The starting design was an antibody Fv modelled against a glutaredoxin domain-containing protein from Chloroflexota. Its light chain sat mostly against a charged helix, while its heavy chain covered the following loop and a stretch near the target's C-terminus.

Target sequence: MPLTLVMINRTSGCPQSTLARRILDDLGVDYVEQHYDVDPAVRERLLRWTGFLSIPTLYVADGDPAQPISPPEPITPGTSPRGIDRGSMLTEPSTDQLLAWLRKHGLTRASEWVLG

Starting design: VH: EVQLQESGPSLVKPSQTLSLTCSVTGDSDSRLRQSWIRKFPGNKLEYMGYINRNANTYYHPSLKSRISITRDTSKNQYYLQLNSVTTEDTATYYCARGGLHYWGQGTSVTVSS VL: DIVLTQSPATLSVTPGDSVSLSCRASQSVDDRLHWYQQKSHESPRLLIKYATDLLSGIPSRFSGSGSGTDFTLSINSVETEDFGMYFCQQAKQKLYTFGGGTKLEIK

Predicted starting complex, target first:
Amino acid sequence: MPLTLVMINRTSGCPQSTLARRILDDLGVDYVEQHYDVDPAVRERLLRWTGFLSIPTLYVADGDPAQPISPPEPITPGTSPRGIDRGSMLTEPSTDQLLAWLRKHGLTRASEWVLG
Amino acid sequence: EVQLQESGPSLVKPSQTLSLTCSVTGDSDSRLRQSWIRKFPGNKLEYMGYINRNANTYYHPSLKSRISITRDTSKNQYYLQLNSVTTEDTATYYCARGGLHYWGQGTSVTVSS
Amino acid sequence: DIVLTQSPATLSVTPGDSVSLSCRASQSVDDRLHWYQQKSHESPRLLIKYATDLLSGIPSRFSGSGSGTDFTLSINSVETEDFGMYFCQQAKQKLYTFGGGTKLEIK
Repeated sequence: MPLTLVMINRTSGCPQSTLARRILDDLGVDYVEQHYDVDPAVRERLLRWTGFLSIPTLYVADGDPAQPISPPEPITPGTSPRGIDRGSMLTEPSTDQLLAWLRKHGLTRASEWVLG
Repeated sequence: EVQLQESGPSLVKPSQTLSLTCSVTGDSDSRLRQSWIRKFPGNKLEYMGYINRNANTYYHPSLKSRISITRDTSKNQYYLQLNSVTTEDTATYYCARGGLHYWGQGTSVTVSS
Repeated sequence: DIVLTQSPATLSVTPGDSVSLSCRASQSVDDRLHWYQQKSHESPRLLIKYATDLLSGIPSRFSGSGSGTDFTLSINSVETEDFGMYFCQQAKQKLYTFGGGTKLEIK
């Protein structure tokens, strides 16, 4: 079953977005990047899913890159989505959180990543 | 450690199809990007394209009408097919994995009558 | 379509000299510029990622600088093992491009 990995970002960099991009690029895990500062529809979805403009936000899709394969699991109201595995979606992950989430979705087998 | 090895003919006649195989050992994560790159006489490198985990392919625009990259995940092998070759396709061909951290040794291909 | 222009095409030096190799991009690649070394009869070897990040096992005499469109690879006190080709490569676009290369050769 083909899965599309989507990363919502903005065109200007930030440390967490740069880290996530470097991990994906170094491993060779293909993804579609969407920019909330360019596309209003992406911005609306990001706000709806995270309650903020939290980036990077990654999710897996099947077919339509605007639709996660399942609704992101709810989080307690007022709580930051940072680092929380919401099933189809993960926001502002650490290196270990991103690797674990990628493995869970069968996107890589890598268990570690070290900046070169 | 991931190891890549290219194989195929070293001599191909003009108008024929060049077919190369990349065999990957050591790390069998077939979900990662697999690329083909060639180096022309005169030391110019060209990124030819890649195949991702979903078997979607992305090709250099100048090659798009002639190139095909495929794979057999059960054999952990990746294939390059380049149709209608000319002498301008004479090059050393490399396969590479991920963000180009792992390269094969390269295979030299001459296109000549 | 990002074109990378490397200069000089050839750099002739004596071991012990310090050198700088230039790579210029036709449009910004941010910090997504990598440097490779290729010796005769070998595959390219990744030296520096993201303009400045030296890979493990690469001698500290190598360094990289720059961002956007103007990048430099520096070798402090060239050793005989450093002679060969050097390429820059952009990773801003999914279809990568390489510079034309700089040949570092013994004078």

All structures and binding outcomes here came from computed complexes, with nothing measured. Numbering is sequential along each chain and follows no antibody scheme. Binder residues are marked heavy or light, and unmarked ones belong to the target. Each variant was made from the baseline, meaning the best design up to that point.

## Variant 1

The first variant was heavy p.Arg31Val + p.Leu32Val + p.Asn52Gln + p.Arg53Tyr. Heavy Arg31 had contacted Gly106 and Leu107, heavy Leu32 lay against Leu27, and heavy Asn52 hydrogen-bonded to Asp30. Heavy Arg53 had bonded to the Leu3 and Asp30 backbones and rested on Leu107.

The predicted effect was weaker binding, so the baseline stayed. Heavy Gln52 bonded to the Gly28 backbone instead of Asp30, heavy Tyr53 made only packing contacts, and heavy Val31 disengaged. The lost hydrogen bonds plausibly outweighed gains such as heavy Val32 reaching Thr108.

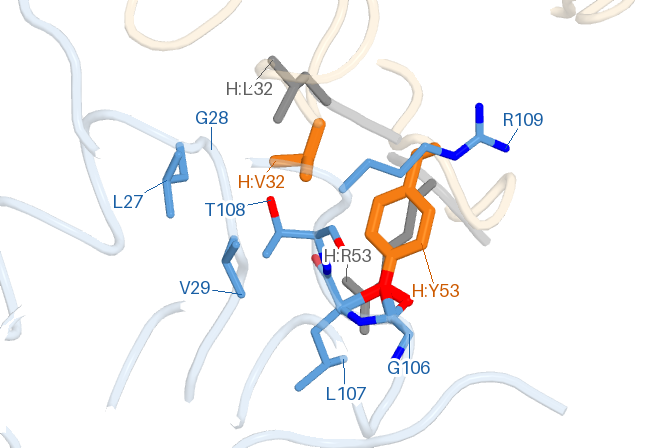
Heavy p.Arg53Tyr + p.Leu32Val near Leu27, Leu107 and Thr108, with the old binder overlaid on the new pose (old side chains gray, new ones orange, target residues blue). Each close-up shows one of several predicted models, with close polar atoms joined by dashes; the description keeps to bonds found in a majority of the models.

## Variant 2

Heavy p.Arg53Lys changed only the arginine bridging the Leu3 and Asp30 backbones.

This variant was predicted to associate far less readily than the baseline. Lysine kept the Leu107 contact but neither backbone bond, and light Lys94 lost its salt bridge to Asp30. Arginine can donate hydrogen bonds in several directions, whereas lysine may have left a poorly satisfied charge beside a hydrophobic residue.

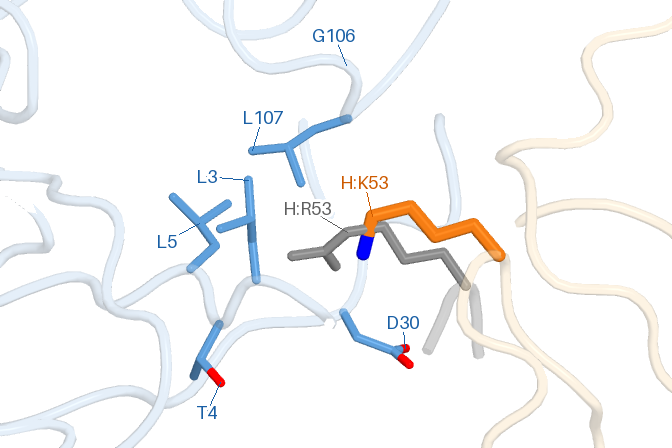
Heavy p.Arg53Lys beside Leu3, Asp30 and Leu107.

## Variant 3

Next came heavy p.Arg31Lys + heavy p.Asn52Asp + light p.Tyr50Trp. The old heavy residues had bonded to Gly106 and Asp30, respectively, while light Tyr50 lay across Arg22 and Asp26, hydrogen-bonding to the latter.

With these in place, the modelled binder fell far short of the baseline, and no reliable pose emerged. An aspartate facing Asp30 could be repelled, and tryptophan lacks tyrosine's hydroxyl, but neither explanation was tested alone.

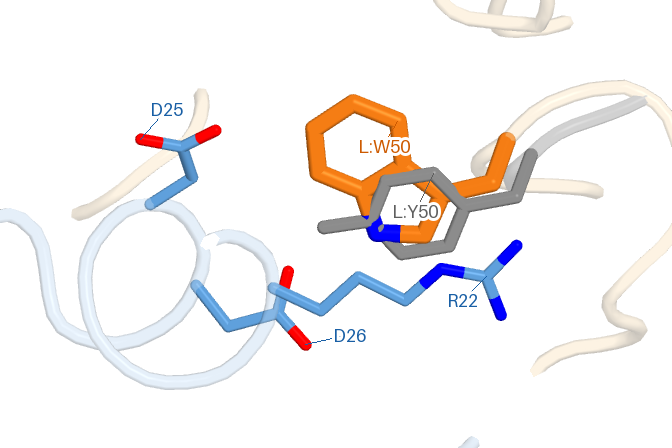
Light p.Tyr50Trp, overlaid on the earlier pose, near Arg22, Asp25 and Asp26.

## Variant 4

Heavy p.Arg53Gln put a neutral amide where arginine had reached Leu3, Asp30 and Leu107.

The mutation boosted predicted affinity and was carried into the baseline. Glutamine kept the bond to the Asp30 backbone and settled against Val29 and Asp30. It probably suited this site by fitting the loop without bringing a charge that needed satisfying.

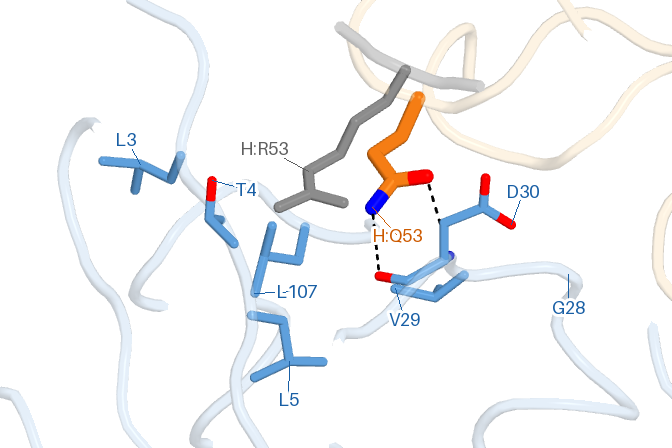
Heavy p.Arg53Gln among Leu3, Val29, Asp30 and Leu107.

## Variant 5

Light p.Asp31Glu lengthened the acid that formed a salt bridge with Arg22.

It left the predicted hold about as it was and was not kept. Glutamate preserved the bridge and added some packing, suggesting that charge mattered more than reach.

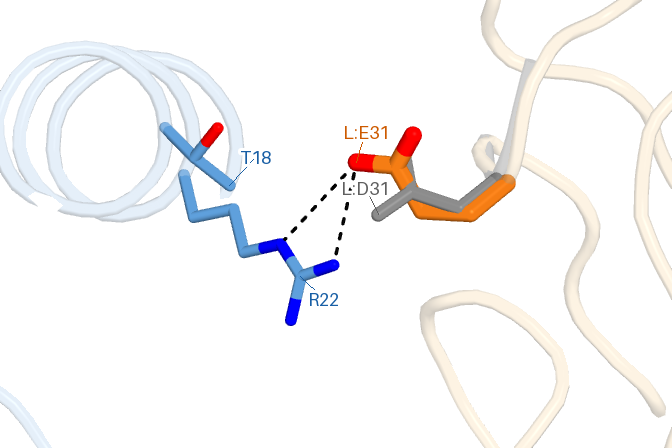
Light p.Asp31Glu near Thr18 and Arg22.

## Variant 6

Heavy p.Arg31Leu replaced an arginine that touched Gly106 and bonded to its backbone.

Binding was expected to be neither stronger nor weaker, and the baseline stood. Leucine found no lasting contact, so the arginine's bond apparently contributed little overall.

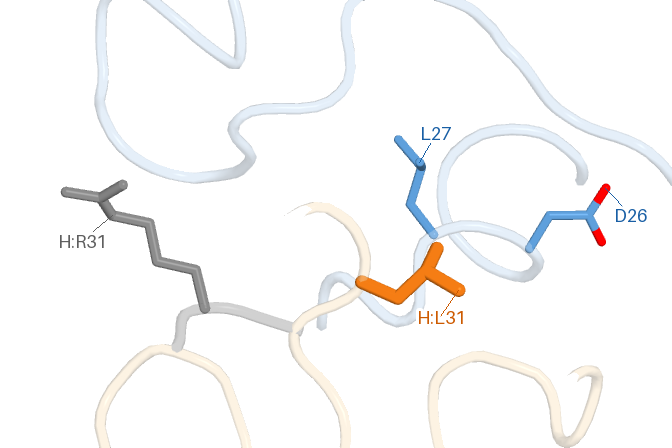
Heavy p.Arg31Leu with Asp26 and Leu27, the old binder overlaid on the new pose.

## Variant 7

This variant combined heavy p.Arg31Leu + heavy p.Thr57Ser + light p.Ala91Ile. Of the old residues, only heavy Arg31 had a steady partner, Gly106.

It was predicted to associate more readily and became the baseline. Light Ile91 reached Asp25, heavy Leu31 grazed Gly106, and heavy Ser57 stayed off the target. New hydrogen bonds joined heavy Asp29 to the Ala110 backbone and light Arg32 to Tyr31. Since the leucine alone had been neutral, gap filling by isoleucine was a reasonable guess, though that mutation was never isolated.

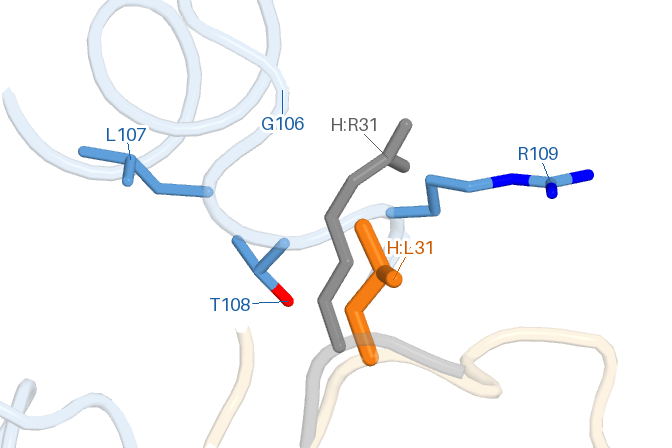
Heavy p.Arg31Leu beside the stretch from Gly106 to Arg109.

## Variant 8

The mutations were heavy p.Asp29Ser + p.Asn54Ala + p.Tyr58Arg. Heavy Asp29 had bonded to the Arg109 and Ala110 backbones, heavy Asn54 to the Leu3 backbone, and heavy Tyr58 had brushed Asp30.

The resulting binder underperformed the baseline in the model. Heavy Ser29 still bonded to Arg109, heavy Ala54 retained only packing against Pro2, and heavy Arg58 found no partner. Losing the bonds to the target's backbone was a likely cost.

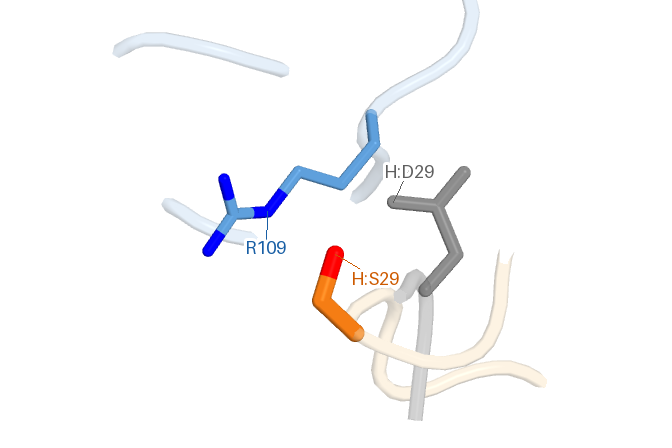
Heavy p.Asp29Ser near Arg109, the old binder overlaid on the new pose.

## Variant 9

Light p.Asp31Glu returned on the newer baseline, where the aspartate still paired with Arg22.

It left predicted affinity essentially unchanged and was not adopted. The salt bridge persisted, again suggesting that either acid served.

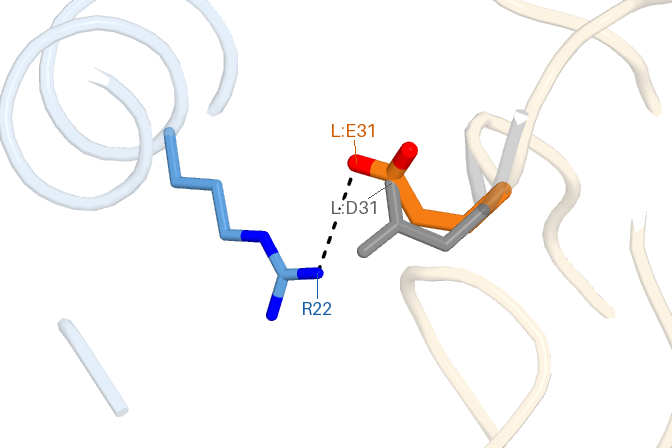
Light p.Asp31Glu facing Arg22.

## Variant 10

Next was heavy p.Leu31Ile + p.Gln53Leu + p.Asn56Ile. Heavy Leu31 had skimmed Gly106, heavy Gln53 had engaged Val29 and Asp30, and heavy Asn56 had no steady contact.

The computed hold stayed about the same, so the baseline did too. Heavy Ile31 met Leu107 and Thr108, while heavy Leu53 traded the Asp30 backbone bond for contact with Leu107. Hydrophobic packing may have compensated, consistent with heavy position 53 accepting an uncharged side chain of moderate size.

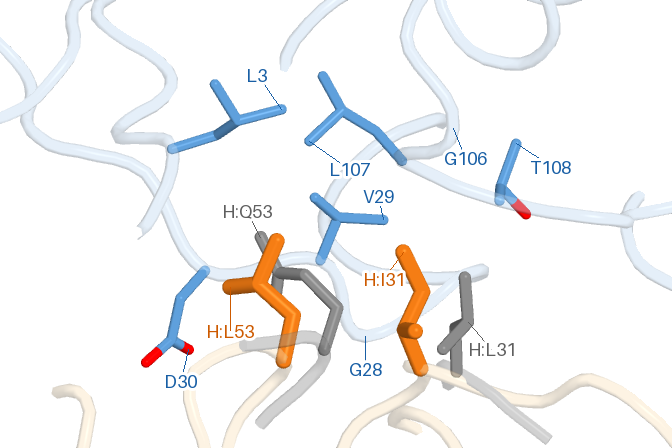
Heavy p.Gln53Leu + p.Leu31Ile near Val29, Asp30, Leu107 and Thr108.

## Variant 11

In heavy p.Leu32Ile + p.Gln34Lys + p.Ala55Gly + p.Asn56Ile, only the first mutation replaced a contacting residue, the leucine against Leu27.

The predicted effect was stronger binding, and the whole set entered the baseline. Heavy Ile32 kept Leu27 and added Thr108, while the other new residues made no steady contact. Heavy Leu31 also reached Thr108, and heavy Gln53 reached Leu107. The loops seemed to seat more snugly, though no single mutation could be credited.

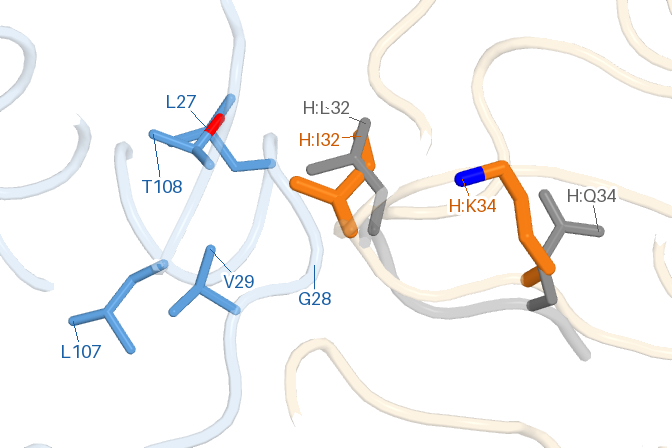
Heavy p.Leu32Ile + p.Gln34Lys with Leu27, Leu107 and Thr108.

## Variant 12

This variant carried heavy p.Ile32Ser + heavy p.Arg33Gln + light p.Tyr50Arg. Heavy Ile32 had touched Leu27 and Thr108, heavy Arg33 had a salt bridge to Asp30 and a main-chain bond to Gly28, and light Tyr50 had bonded to Asp26 and the Arg22 backbone.

It was predicted to associate far less readily than the baseline and could not be placed with confidence. Lost hydrophobic packing, a missing salt bridge and a positive charge beside Arg22 could each have contributed.

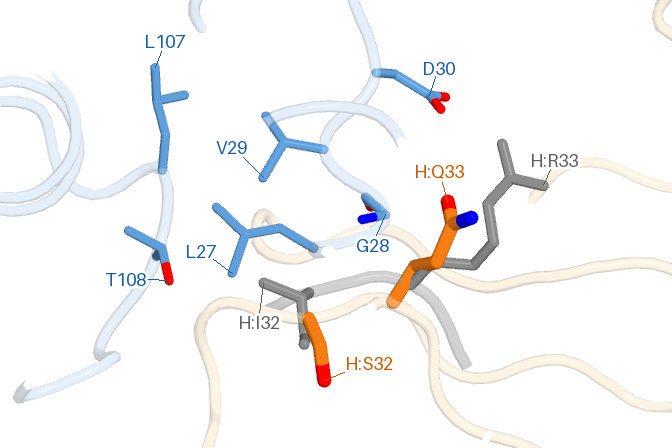
Heavy p.Arg33Gln + p.Ile32Ser, overlaid on the earlier pose, near Leu27, Asp30 and Thr108.

## Variant 13

The mutations were light p.Arg32Asn + p.Asp53Gly + p.Ile91Phe. Light Arg32, although close to Arg21, had paired with Asp25 and bonded to Tyr31. Light Asp53 had paired with Arg22, and light Ile91 had rested on Asp25.

So modified, the binder trailed the baseline by a wide predicted margin. Light Asn32 only grazed Asp25, light Gly53 lost contact, and light Phe91 stayed against Asp25. Removing the salt bridges probably cost more than a new one from light Lys94 to Asp25 recovered.

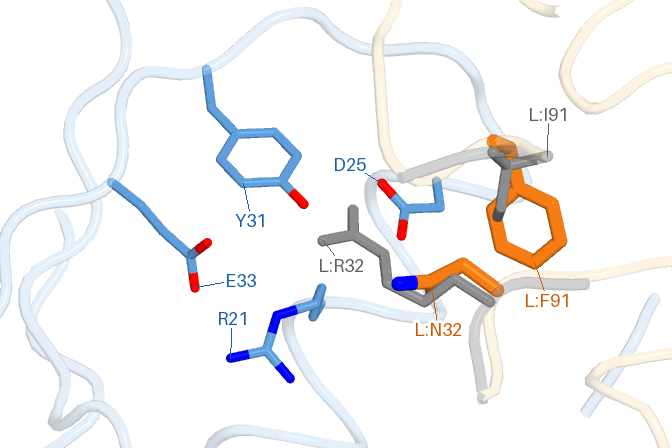
Light p.Arg32Asn + p.Ile91Phe near Arg21, Asp25 and Tyr31.

## Variant 14

Next came heavy p.Asp29Gln + p.Gln53Tyr + p.Gly99Lys + p.His101Asn. Heavy Asp29 had bonded along Thr108 to Ala110, and heavy Gln53 had contacted Val29, Asp30 and Leu107. Heavy Gly99 and heavy His101 had met Asp26 through a main-chain bond and packing, respectively.

The set severely compromised predicted affinity and gave no trustworthy pose. Crowding from the larger lysine or tyrosine was possible, but there were no dependable contacts to confirm it.

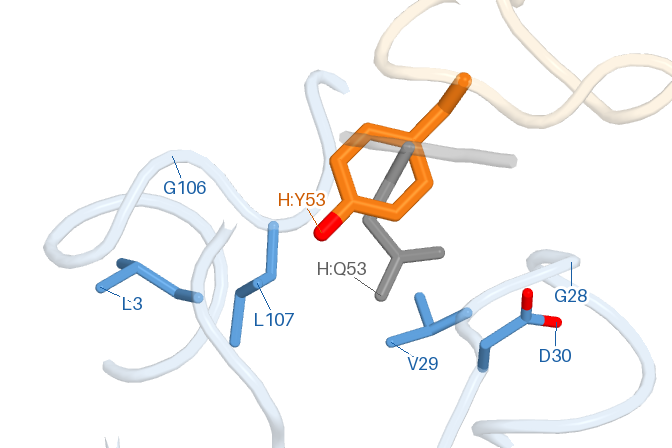
Heavy p.Gln53Tyr with Val29, Asp30 and Leu107.

## Variant 15

Heavy p.Tyr102Val shortened a residue that had only brushed Val114.

The modelled hold remained about as it was, and the tyrosine was retained. Valine made no steady contact, suggesting that this edge of the interface carried little weight.

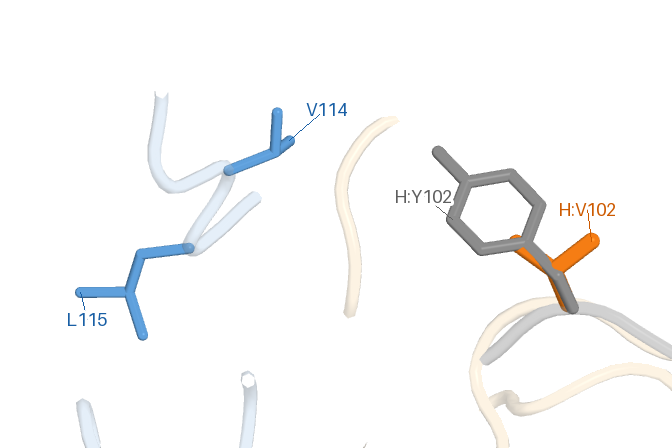
Heavy p.Tyr102Val near Val114 and Leu115.

## Variant 16

Heavy p.Tyr58Leu replaced a ring in glancing contact with Asp30.

Binding was expected to weaken, so the baseline stood. Leucine stayed off the target, heavy Leu31 lost Arg109, heavy Ile32 lost Thr108, and heavy Arg33 lost its main-chain bond to Gly28. The tyrosine may have supported the binding geometry indirectly, which would also fit variant 8.

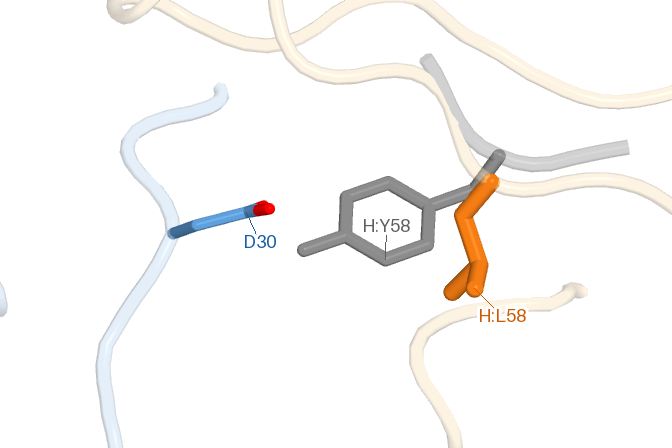
Heavy p.Tyr58Leu near Asp30.

## Variant 17

This variant combined heavy p.Leu31Phe + heavy p.Tyr50Val + heavy p.Gly98Leu + light p.Arg32Lys. Heavy Leu31 had touched Gly106, Thr108 and Arg109, and heavy Tyr50 had bonded to Asp30. Heavy Gly98 had skimmed Asp26 to Gly28, while light Arg32 engaged Asp25 and Tyr31.

It was predicted to associate far less readily than the baseline, with no dependable pose. Plausible causes included the lost Asp30 bond and a leucine forced into the space of a glycine.

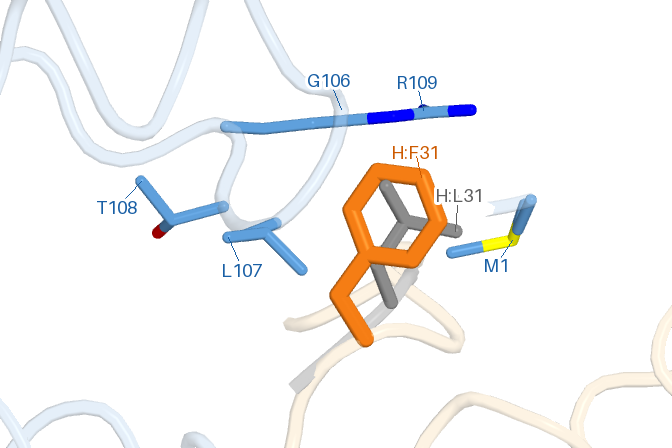
Heavy p.Leu31Phe near Gly106, Thr108 and Arg109.

## What the predictions favored

The best design was variant 11, with a confidently modelled interface and far stronger predicted binding than the start. It carried heavy p.Arg31Leu + p.Leu32Ile + p.Gln34Lys + p.Arg53Gln + p.Ala55Gly + p.Asn56Ile + p.Thr57Ser, together with light p.Ala91Ile.

Final design: VH: EVQLQESGPSLVKPSQTLSLTCSVTGDSDSLIRKSWIRKFPGNKLEYMGYINQNGISYYHPSLKSRISITRDTSKNQYYLQLNSVTTEDTATYYCARGGLHYWGQGTSVTVSS VL: DIVLTQSPATLSVTPGDSVSLSCRASQSVDDRLHWYQQKSHESPRLLIKYATDLLSGIPSRFSGSGSGTDFTLSINSVETEDFGMYFCQQIKQKLYTFGGGTKLEIK

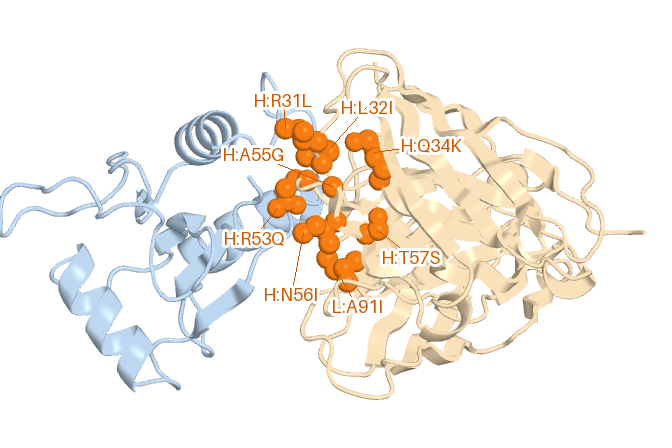
The final complex, with the target pale blue, the binder pale orange and side chains that differ from the start as orange spheres.

Along the helix, the predictions favored matched charges: acids at light 31 and 53 for Arg22, light Arg32 for Asp25, and light Lys49 for Asp26, with light Tyr50 and Ile91 packed alongside. Around Asp30, they favored a positive charge and hydrogen-bond donors, supplied by heavy Arg33, Tyr50 and Asn52. Heavy Asp29 and Asn54 held the target's backbone, while aliphatic residues at heavy 31 and 32 covered Leu27 and Thr108. Most of these preferences rested on modelled contacts and combined mutations. The clearest single-mutation evidence favored glutamine over arginine, and especially lysine, at heavy 53, and tyrosine over leucine at heavy 58.

The predictions went against combinations that stripped salt bridges or backbone bonds, put an acid beside Asp30 or a base beside Arg22, or added bulk at heavy Gly98 or Gly99, where the binder's main chain ran close to the target.